# Designing a minibinder against a Lysobacter FCD domain-containing protein

The target is an FCD domain-containing protein from Lysobacter.

Target sequence: MHTSSPPLPQRLRDLLHEHPDLIDALTGSLHRAVSQSYGTPPFERAAAALEDALSGFVADARDARDAAEASGDADALLRADERLRLMFAARSRNDGLRDLDELWDYFHAGRQARS

Starting binder sequence: MDAELDKLTDFELYEYYFKYVKRQQPGLSSLEITDLADELFDIFRAERGKPPIFEGRLARRRR

Co-folded model of the target and the binder:
Amino acid sequence: MHTSSPPLPQRLRDLLHEHPDLIDALTGSLHRAVSQSYGTPPFERAAAALEDALSGFVADARDARDAAEASGDADALLRADERLRLMFAARSRNDGLRDLDELWDYFHAGRQARS
Amino acid sequence: MDAELDKLTDFELYEYYFKYVKRQQPGLSSLEITDLADELFDIFRAERGKPPIFEGRLARRRR
Repeated sequence: MHTSSPPLPQRLRDLLHEHPDLIDALTGSLHRAVSQSYGTPPFERAAAALEDALSGFVADARDARDAAEASGDADALLRADERLRLMFAARSRNDGLRDLDELWDYFHAGRQARS
Repeated sequence: MDAELDKLTDFELYEYYFKYVKRQQPGLSSLEITDLADELFDIFRAERGKPPIFEGRLARRRR
């Protein structure tokens, strides 16, 4: 079992640099995915964990925007809309998930290079 | 209708499909709605020759 989490893809780190809580959450999801020793190959588990966590972030951001809209707080609405757009970008395969090579290399270089 | 949708940004188009699915199936969770909205969004893009943005779930289902 790896003692550190797999690397979060660079684009996600760049997009989310102002959101260390989200980076920590994604890192936790990656760690939990790789801690399983059974089932789907580790890379696929990690990629699915990222997709699932990012989908949750979008849903949470959407809930926050709905709440801000209902409250009439214009600043909260602006922040929530910016957050939702950021989560949408992070979840998109042409943006936040455009390059999973670091993640792939983490799981395959360690196993294949040692033999 | 299609002409109006063609003018939307990717984000705006996704929001359209999310709301559409929510209206049609109000009992679904946001994550369940997301699964369906992803599919509809990428189908709309495919009909216009554009690459998918969320194909991970579709690609896994197709082989």

All structures and binding outcomes here are computed predictions, and none comes from an experiment.

## Design 1: K22W

The replacement K22W, in the binder's second helix, is predicted to be harmful relative to the starting sequence, which remains the working design. Lys22 only grazes target Asp66, and tryptophan finds no lasting contact. Even a loosely placed positive charge may be useful near this acidic residue.

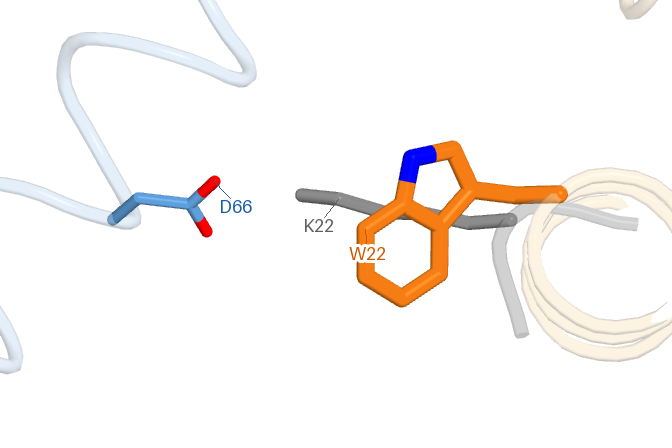
K22W near target Asp66, with the old side chain in gray, the new one in orange and the target in blue. Dashes in these pictures mark polar contacts in a single prediction; some don't hold up in repeat predictions, and the text doesn't count them.

## Design 2: I53L

With I53L, in the loop before the binder's fourth helix, the modelled interaction gets stronger, and this becomes the working design. Leucine keeps isoleucine's backbone hydrogen bond with target Arg93 and its packing against Asn94, while the contact with target Ser92 passes to binder Phe54. Moving the side-chain branch away from the backbone may let the loop settle better.

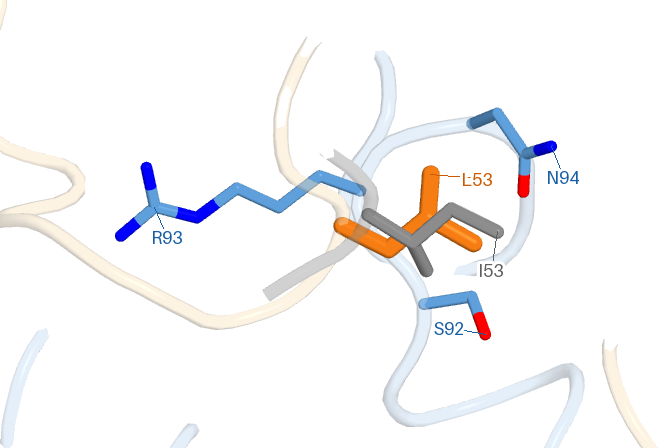
I53L beside target Ser92, Arg93 and Asn94.

## Design 3: M1S and L40A

Together, M1S at the binder's N-terminus and L40A in its third helix are expected to enhance affinity, and both join the working design. Neither position holds a steady contact with the target before or after. The contacts therefore leave the gain unexplained, and neither replacement can be credited alone.

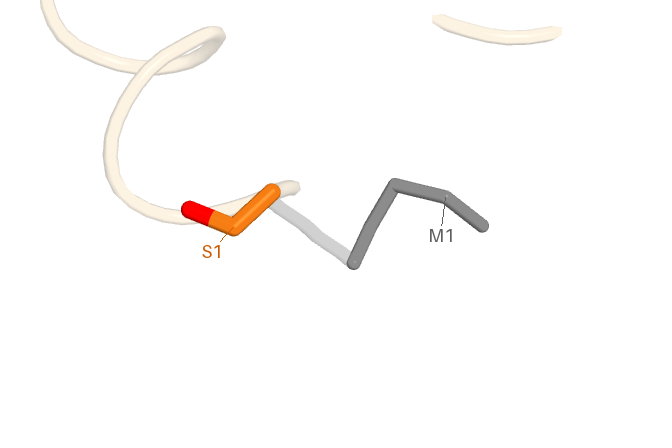
M1S, with the old binder laid onto the new pose and no target residue close enough to draw.

## Design 4: F18Y and R61W

Combining F18Y in the second helix with R61W in the fourth is predicted to be deleterious, so neither is kept. Tyr18 lies against target Arg62 as phenylalanine does. Trp61, however, gives up arginine's packing on target Trp104, and binder Leu58 and Ala59 lose contacts with target Leu97, Leu100 and Phe43. A loosened fourth helix could be responsible, although the added hydroxyl at position 18 may also matter.

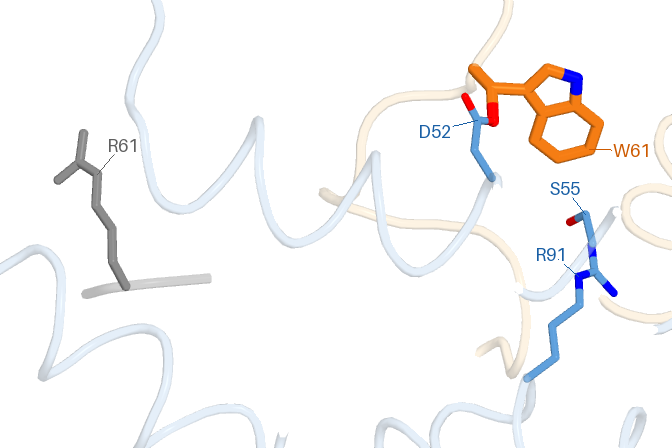
R61W with target Asp52, Ser55 and Arg91, the old binder laid onto the new pose.

## Design 5: L53Q

L53Q is expected to reduce affinity, and leucine stays. Glutamine preserves the loop's contacts with target Arg93 and Asn94 and even adds a hydrogen bond to the Asn94 backbone. Meanwhile, binder Leu58 parts from target Arg93, and binder Ala59 from target Phe43 and Glu44. The new bond may not repay that lost packing and the cost of removing water from an amide.

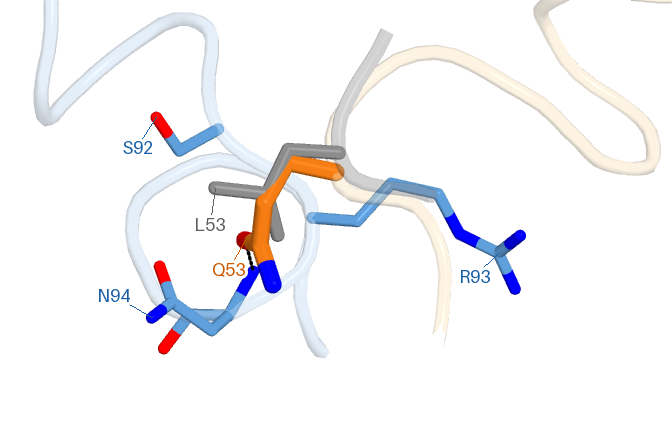
L53Q beside target Ser92, Arg93 and Asn94.

## Design 6: D10S, L58M and A59I

The replacements D10S, L58M and A59I are predicted to be very harmful and are dropped. In the second helix, Ser10 retains aspartate's contact with target Phe88. In the fourth, Leu58 rests against target Ala47, Glu51, Arg93, Leu97 and Leu100, whereas methionine merely brushes Arg93. Position 59 moves from target Phe43 and Glu44 to Ala48 and Glu51. The bulkier isoleucine may displace this helix, but the individual effects cannot be separated.

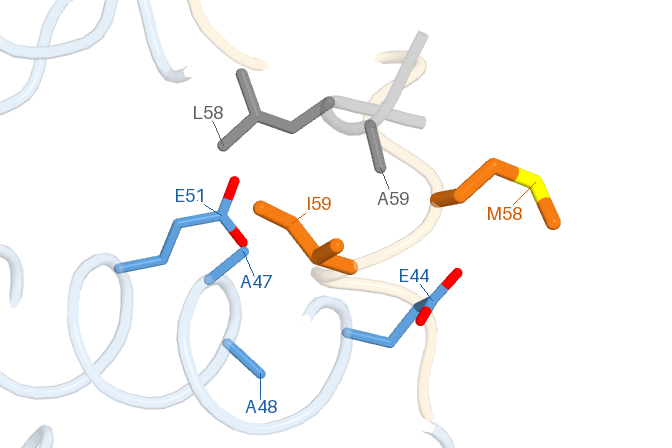
L58M and A59I with target Glu44, Ala47, Ala48 and Glu51, the old binder laid onto the new pose.

## Design 7: P52W

The modelled interaction gets much weaker with P52W, which is rejected. Pro52 makes only glancing contact with target Arg93, and tryptophan has no steady partner. Binder Glu55 and Gly56 lose backbone hydrogen bonds to Arg93, although salt bridges form from Glu55 to Arg93 and from binder Arg57 to target Asp52. Proline restricts its own backbone, so it probably serves by shaping the loop.

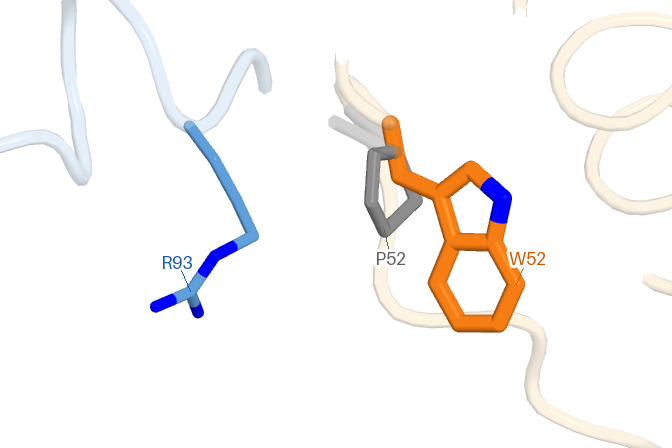
P52W near target Arg93.

## Design 8: F18Y and A59P

Pairing F18Y with A59P is expected to hurt binding, and the working design is unchanged. Tyr18 again preserves the contact with target Arg62. Pro59 keeps alanine's contact with target Glu44 but not Phe43, and binder Leu58 comes away from target Glu51, Arg93 and Leu97. Proline lacks a backbone NH and may distort the fourth helix. Since F18Y also appears in design 4, it cannot be cleared.

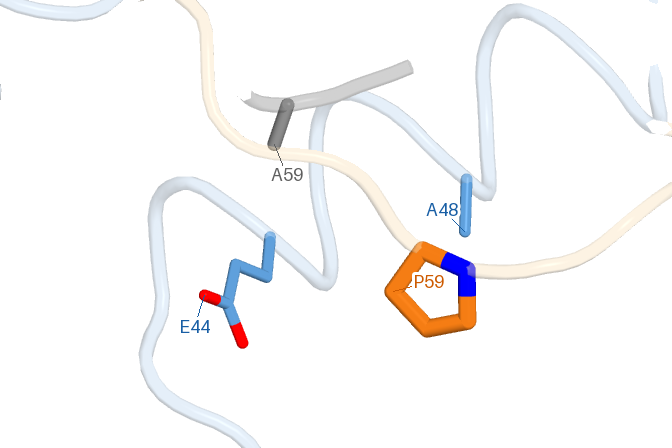
A59P with target Glu44 and Ala48, the old binder laid onto the new pose.

## Design 9: D38H and F54D

D38H in the third helix and F54D in the loop are together predicted to be strongly deleterious, and both are discarded. His38 exchanges aspartate's salt bridge with target Arg91 for packing against Phe88 and Arg91. Asp54 loses phenylalanine's hold on target Phe88, Arg91, Ser92 and Arg93. The binder shifts, bringing its Tyr14 and Thr34 against target Val58 while its loop loses backbone hydrogen bonds to Arg93. Removing both a charge pair and an aromatic ring plausibly unseats it.

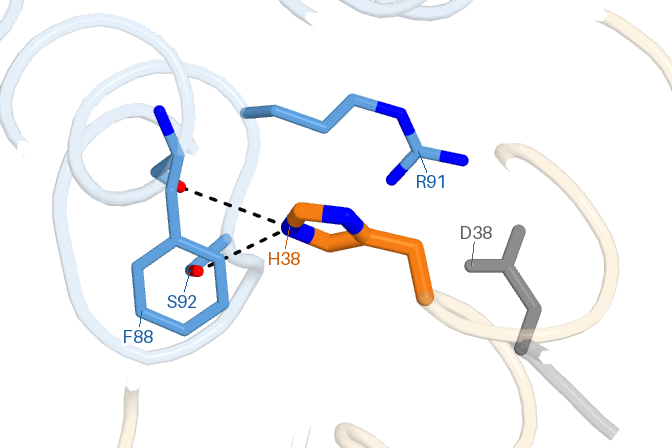
D38H beside target Phe88, Arg91 and Ser92.

## Design 10: F18A and K22L

Making F18A and K22L in the second helix is expected to reduce affinity sharply, so neither is retained. Alanine hardly reaches target Arg62, where phenylalanine provides a broad packing surface. Leucine cannot form the salt bridge that Lys22 makes with target Asp66 in the current working design. Binder Leu31 also leaves target Ser55. As in design 1, a nonpolar residue seems a poor substitute for the lysine, though the lost ring may share the blame.

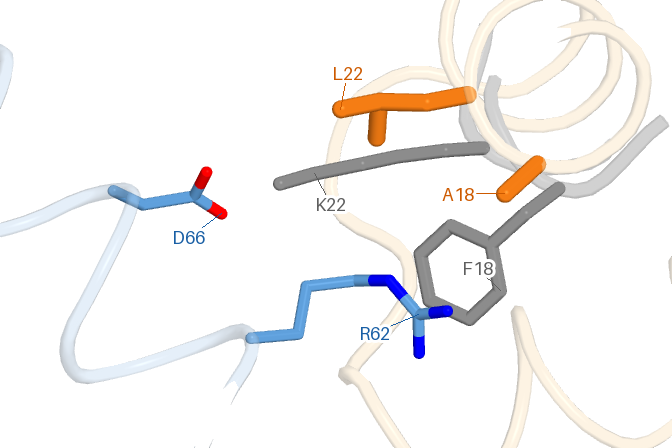
F18A and K22L facing target Arg62 and Asp66.

## Design 11: D38Q

On its own, D38Q makes the modelled interaction far weaker, and aspartate stays. The salt bridge with target Arg91 gives way to a hydrogen bond with target Ser55. The binder changes position, and although its Ser30 gains contacts with target Ala59 and Asp63, its Glu55 and Gly56 lose backbone hydrogen bonds to target Arg93. Both neutral residues tried at position 38 accompany a shifted pose, suggesting that the negative charge holds the binder in register.

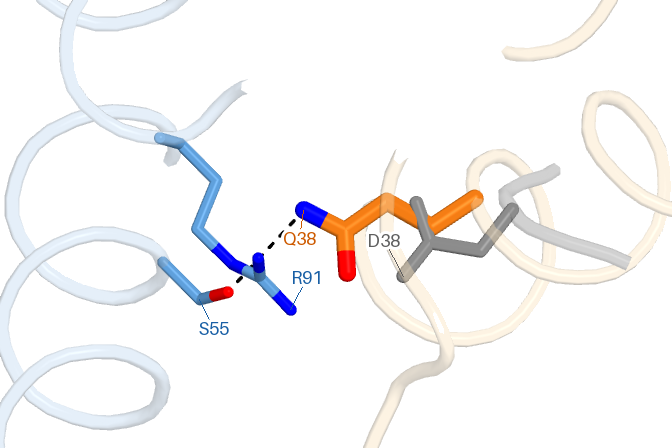
D38Q with target Ser55 and Arg91.

## Design 12: F54W

F54W is predicted to be highly harmful and is not adopted. Tryptophan still lies against target Phe88 and Arg91, but lacks phenylalanine's contact with Ser92 and backbone hydrogen bond to Arg93. The pose moves, separating binder Leu31 from target Ser55. Taken with design 9, this suggests a site that wants a nonpolar ring but accommodates the larger indole poorly.

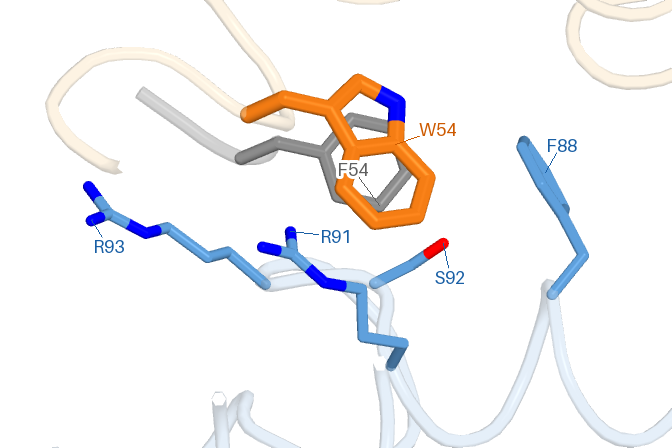
F54W among target Phe88, Arg91, Ser92 and Arg93.

## Design 13: Y14H, D42E and G56N

The combination of Y14H, D42E and G56N is predicted to be beneficial, and all three enter the working design. In the second helix, His14 keeps tyrosine's packing on target Phe88 and adds a hydrogen bond to Arg62. In the third, position 42 has no steady target contact either way, but binder Ser30 gains contacts with target Ala59 and Asp63, and binder Thr34 hydrogen-bonds to target Arg62.

There are losses too: loop positions 55 and 56 give up backbone hydrogen bonds to target Arg93, and binder Leu58 leaves target Ala47 and Glu51. The polar network around Arg62 may outweigh these, though no single replacement can claim the gain.

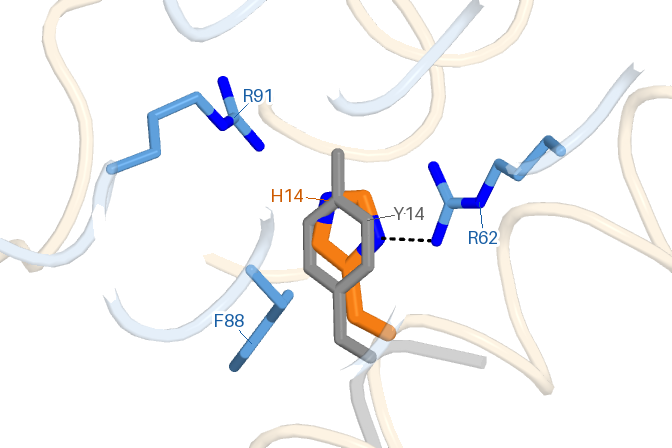
Y14H with target Arg62, Phe88 and Arg91.

## Design 14: F11L

F11L, in the second helix, is predicted to be neutral, so the working design keeps phenylalanine. Leucine covers the same target residues, Leu84, Arg85 and Phe88. This patch apparently needs hydrophobic bulk, which an aliphatic side chain can also supply.

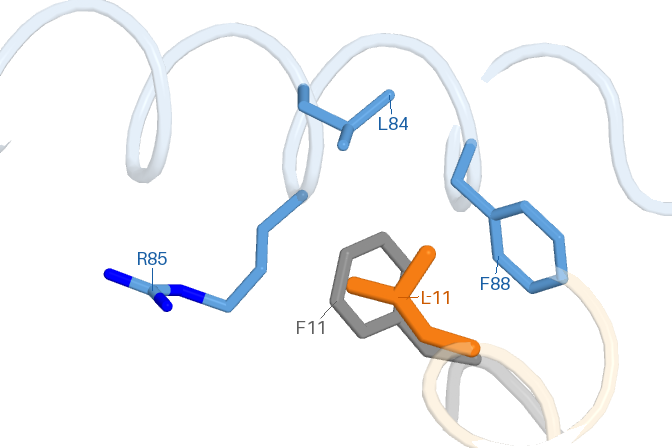
F11L against target Leu84, Arg85 and Phe88.

## Design 15: K50G and E55F

With the loop replacements K50G and E55F, the modelled interaction gets weaker, and both are set aside. Position 50 has no lasting target contact in either form. Phe55 packs against target Ala47, Glu51 and Arg93, removing a like-charge approach to Glu51 but sacrificing glutamate's salt bridge with Arg93. Binder Phe54 also loses target Ser92. The missing salt bridge, or extra flexibility from glycine, could explain the decline.

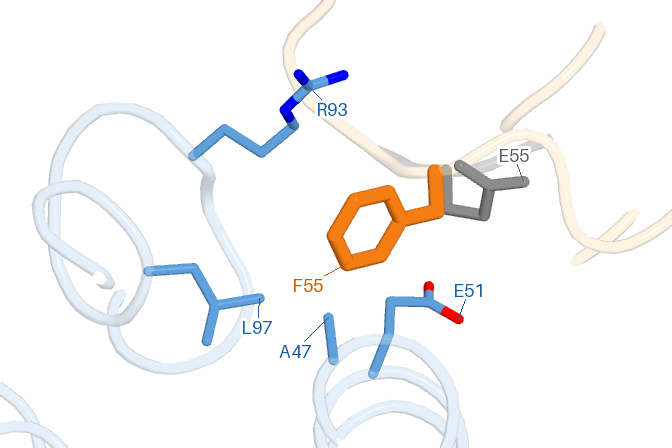
E55F with target Ala47, Glu51, Arg93 and Leu97.

## Design 16: F11T and L31G

F11T and L31G are jointly expected to hurt binding badly and are not carried forward. Thr11 touches target Phe88 but no longer Leu84 or Arg85. In the third helix, Leu31 packs against target Ser55 and Ala59, while glycine scarcely meets Ser55. Salt bridges from binder Glu15 to target Arg62 and from binder Lys22 to target Asp66 also disappear. Both replacements remove hydrophobic bulk, which probably loosens the interface, and glycine may also destabilize its helix.

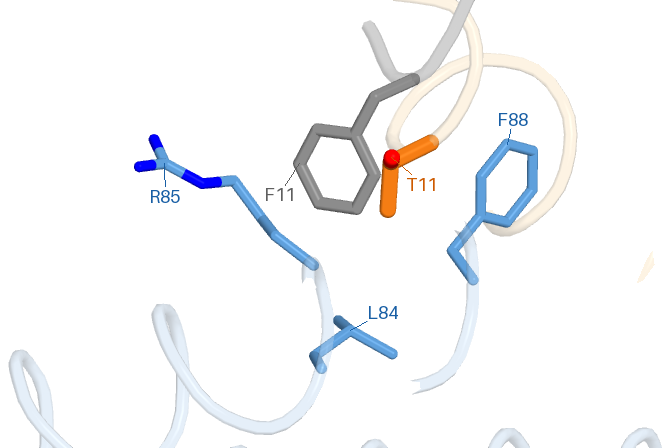
F11T facing target Leu84, Arg85 and Phe88.

## Design 17: H14Q, E15Y and S30H

Introducing H14Q, E15Y and S30H is predicted to be severely deleterious, and all are rejected. The binder cannot be placed reliably, so its new contacts are unknown. In the working design, His14 meets target Arg62 and Phe88, Glu15 forms salt bridges with target Arg62 and Arg65, and Ser30 contacts target Ala59 and Asp63. Disturbing this largely polar network at several points may be more than the interface tolerates.

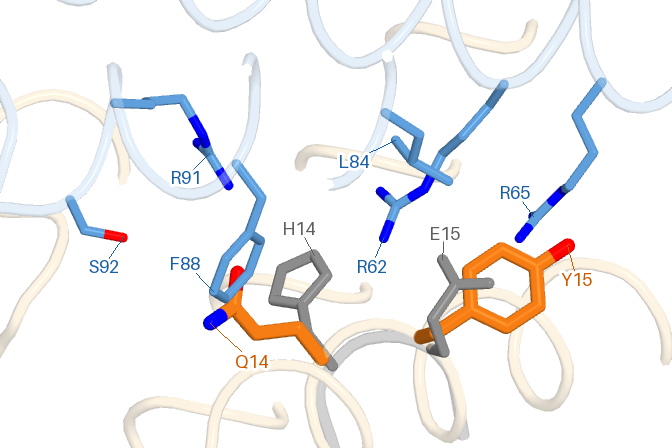
E15Y and H14Q laid onto the earlier design's pose, with target residues including Arg62, Arg65 and Phe88.

## Design 18: K19R

The second-helix replacement K19R is predicted to be harmless but no improvement, and lysine stays. Either side chain puts a positive charge near target Arg65, so any repulsion presumably persists.

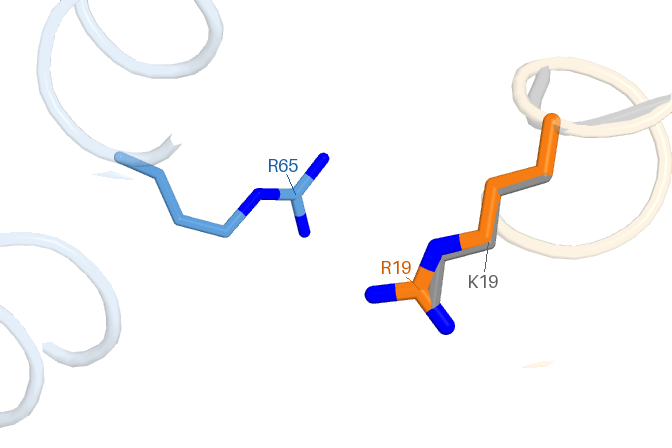
K19R near target Arg65.

## Design 19: D10Y, F11Y and P52H

D10Y, F11Y and P52H together are expected to reduce affinity greatly, leaving the working design as it is. Tyr10 keeps the contact with target Phe88, while Tyr11 retains Arg85 and Phe88 but loses Leu84. His52 packs against target Arg93, which proline only skims. A hydroxyl may suit the Leu84 patch poorly, and removing proline may disturb the loop as in design 7, but neither effect is isolated.

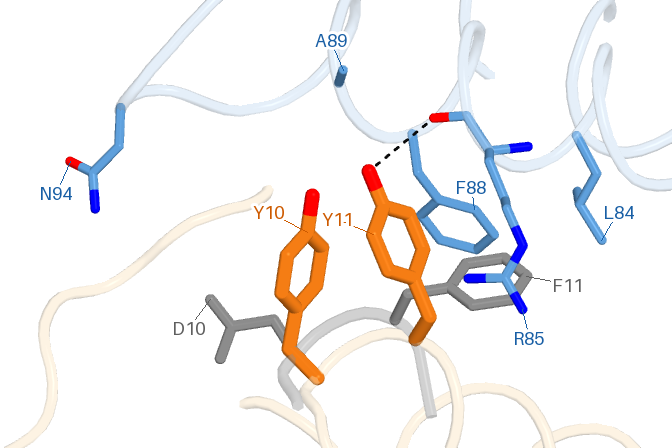
F11Y and D10Y with target Leu84, Arg85, Phe88, Ala89 and Asn94.

## What this target wants from a binder

The best design is design 13, which carries M1S, Y14H, L40A, D42E, I53L and G56N. It is predicted to bind far more strongly than the starting binder, with a confidently modelled interface.

Final binder sequence: SDAELDKLTDFELHEYYFKYVKRQQPGLSSLEITDLADEAFEIFRAERGKPPLFENRLARRRR

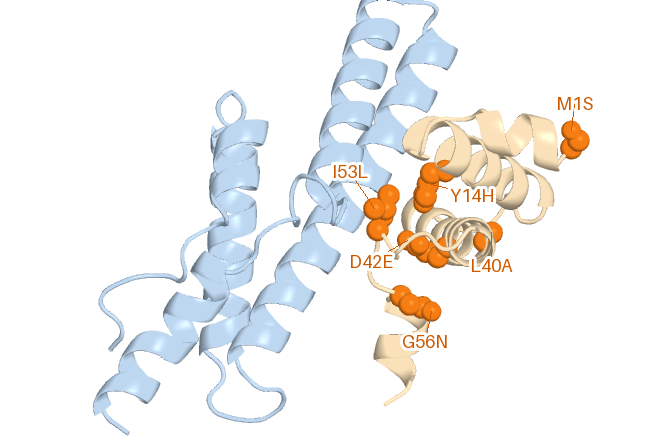
The final complex, with the target in pale blue, the binder in pale orange and side chains that differ from the start as orange spheres.

The predictions favor hydrophobic coverage around target Phe88: phenylalanine or leucine at binder position 11, and phenylalanine at 54. They favor a negative charge at binder position 38, facing target Arg91. In the binder's loop, they prefer proline at 52 and leucine at 53, whose backbone hydrogen-bonds with target Arg93.

Around target Arg62, the favored design places His14 and Thr34 for hydrogen bonds, Glu15 for a salt bridge and Phe18 for packing. Nearby, binder Lys22 pairs with target Asp66, while the small, polar Ser30 and nonpolar Leu31 meet target Ala59. Binder Glu55 pairs with target Arg93, and binder Arg57 and Arg60 with target Asp52. Apart from Lys22, support for these residues comes from combined replacements or from contacts alone, so it is less certain.

The predictions argue against neutralizing binder Asp38, placing tryptophan at 22, 52 or 54, or stripping bulk from positions 11 and 31 together. They also caution against judging a replacement by one new hydrogen bond, since a local gain can come with losses elsewhere in the interface.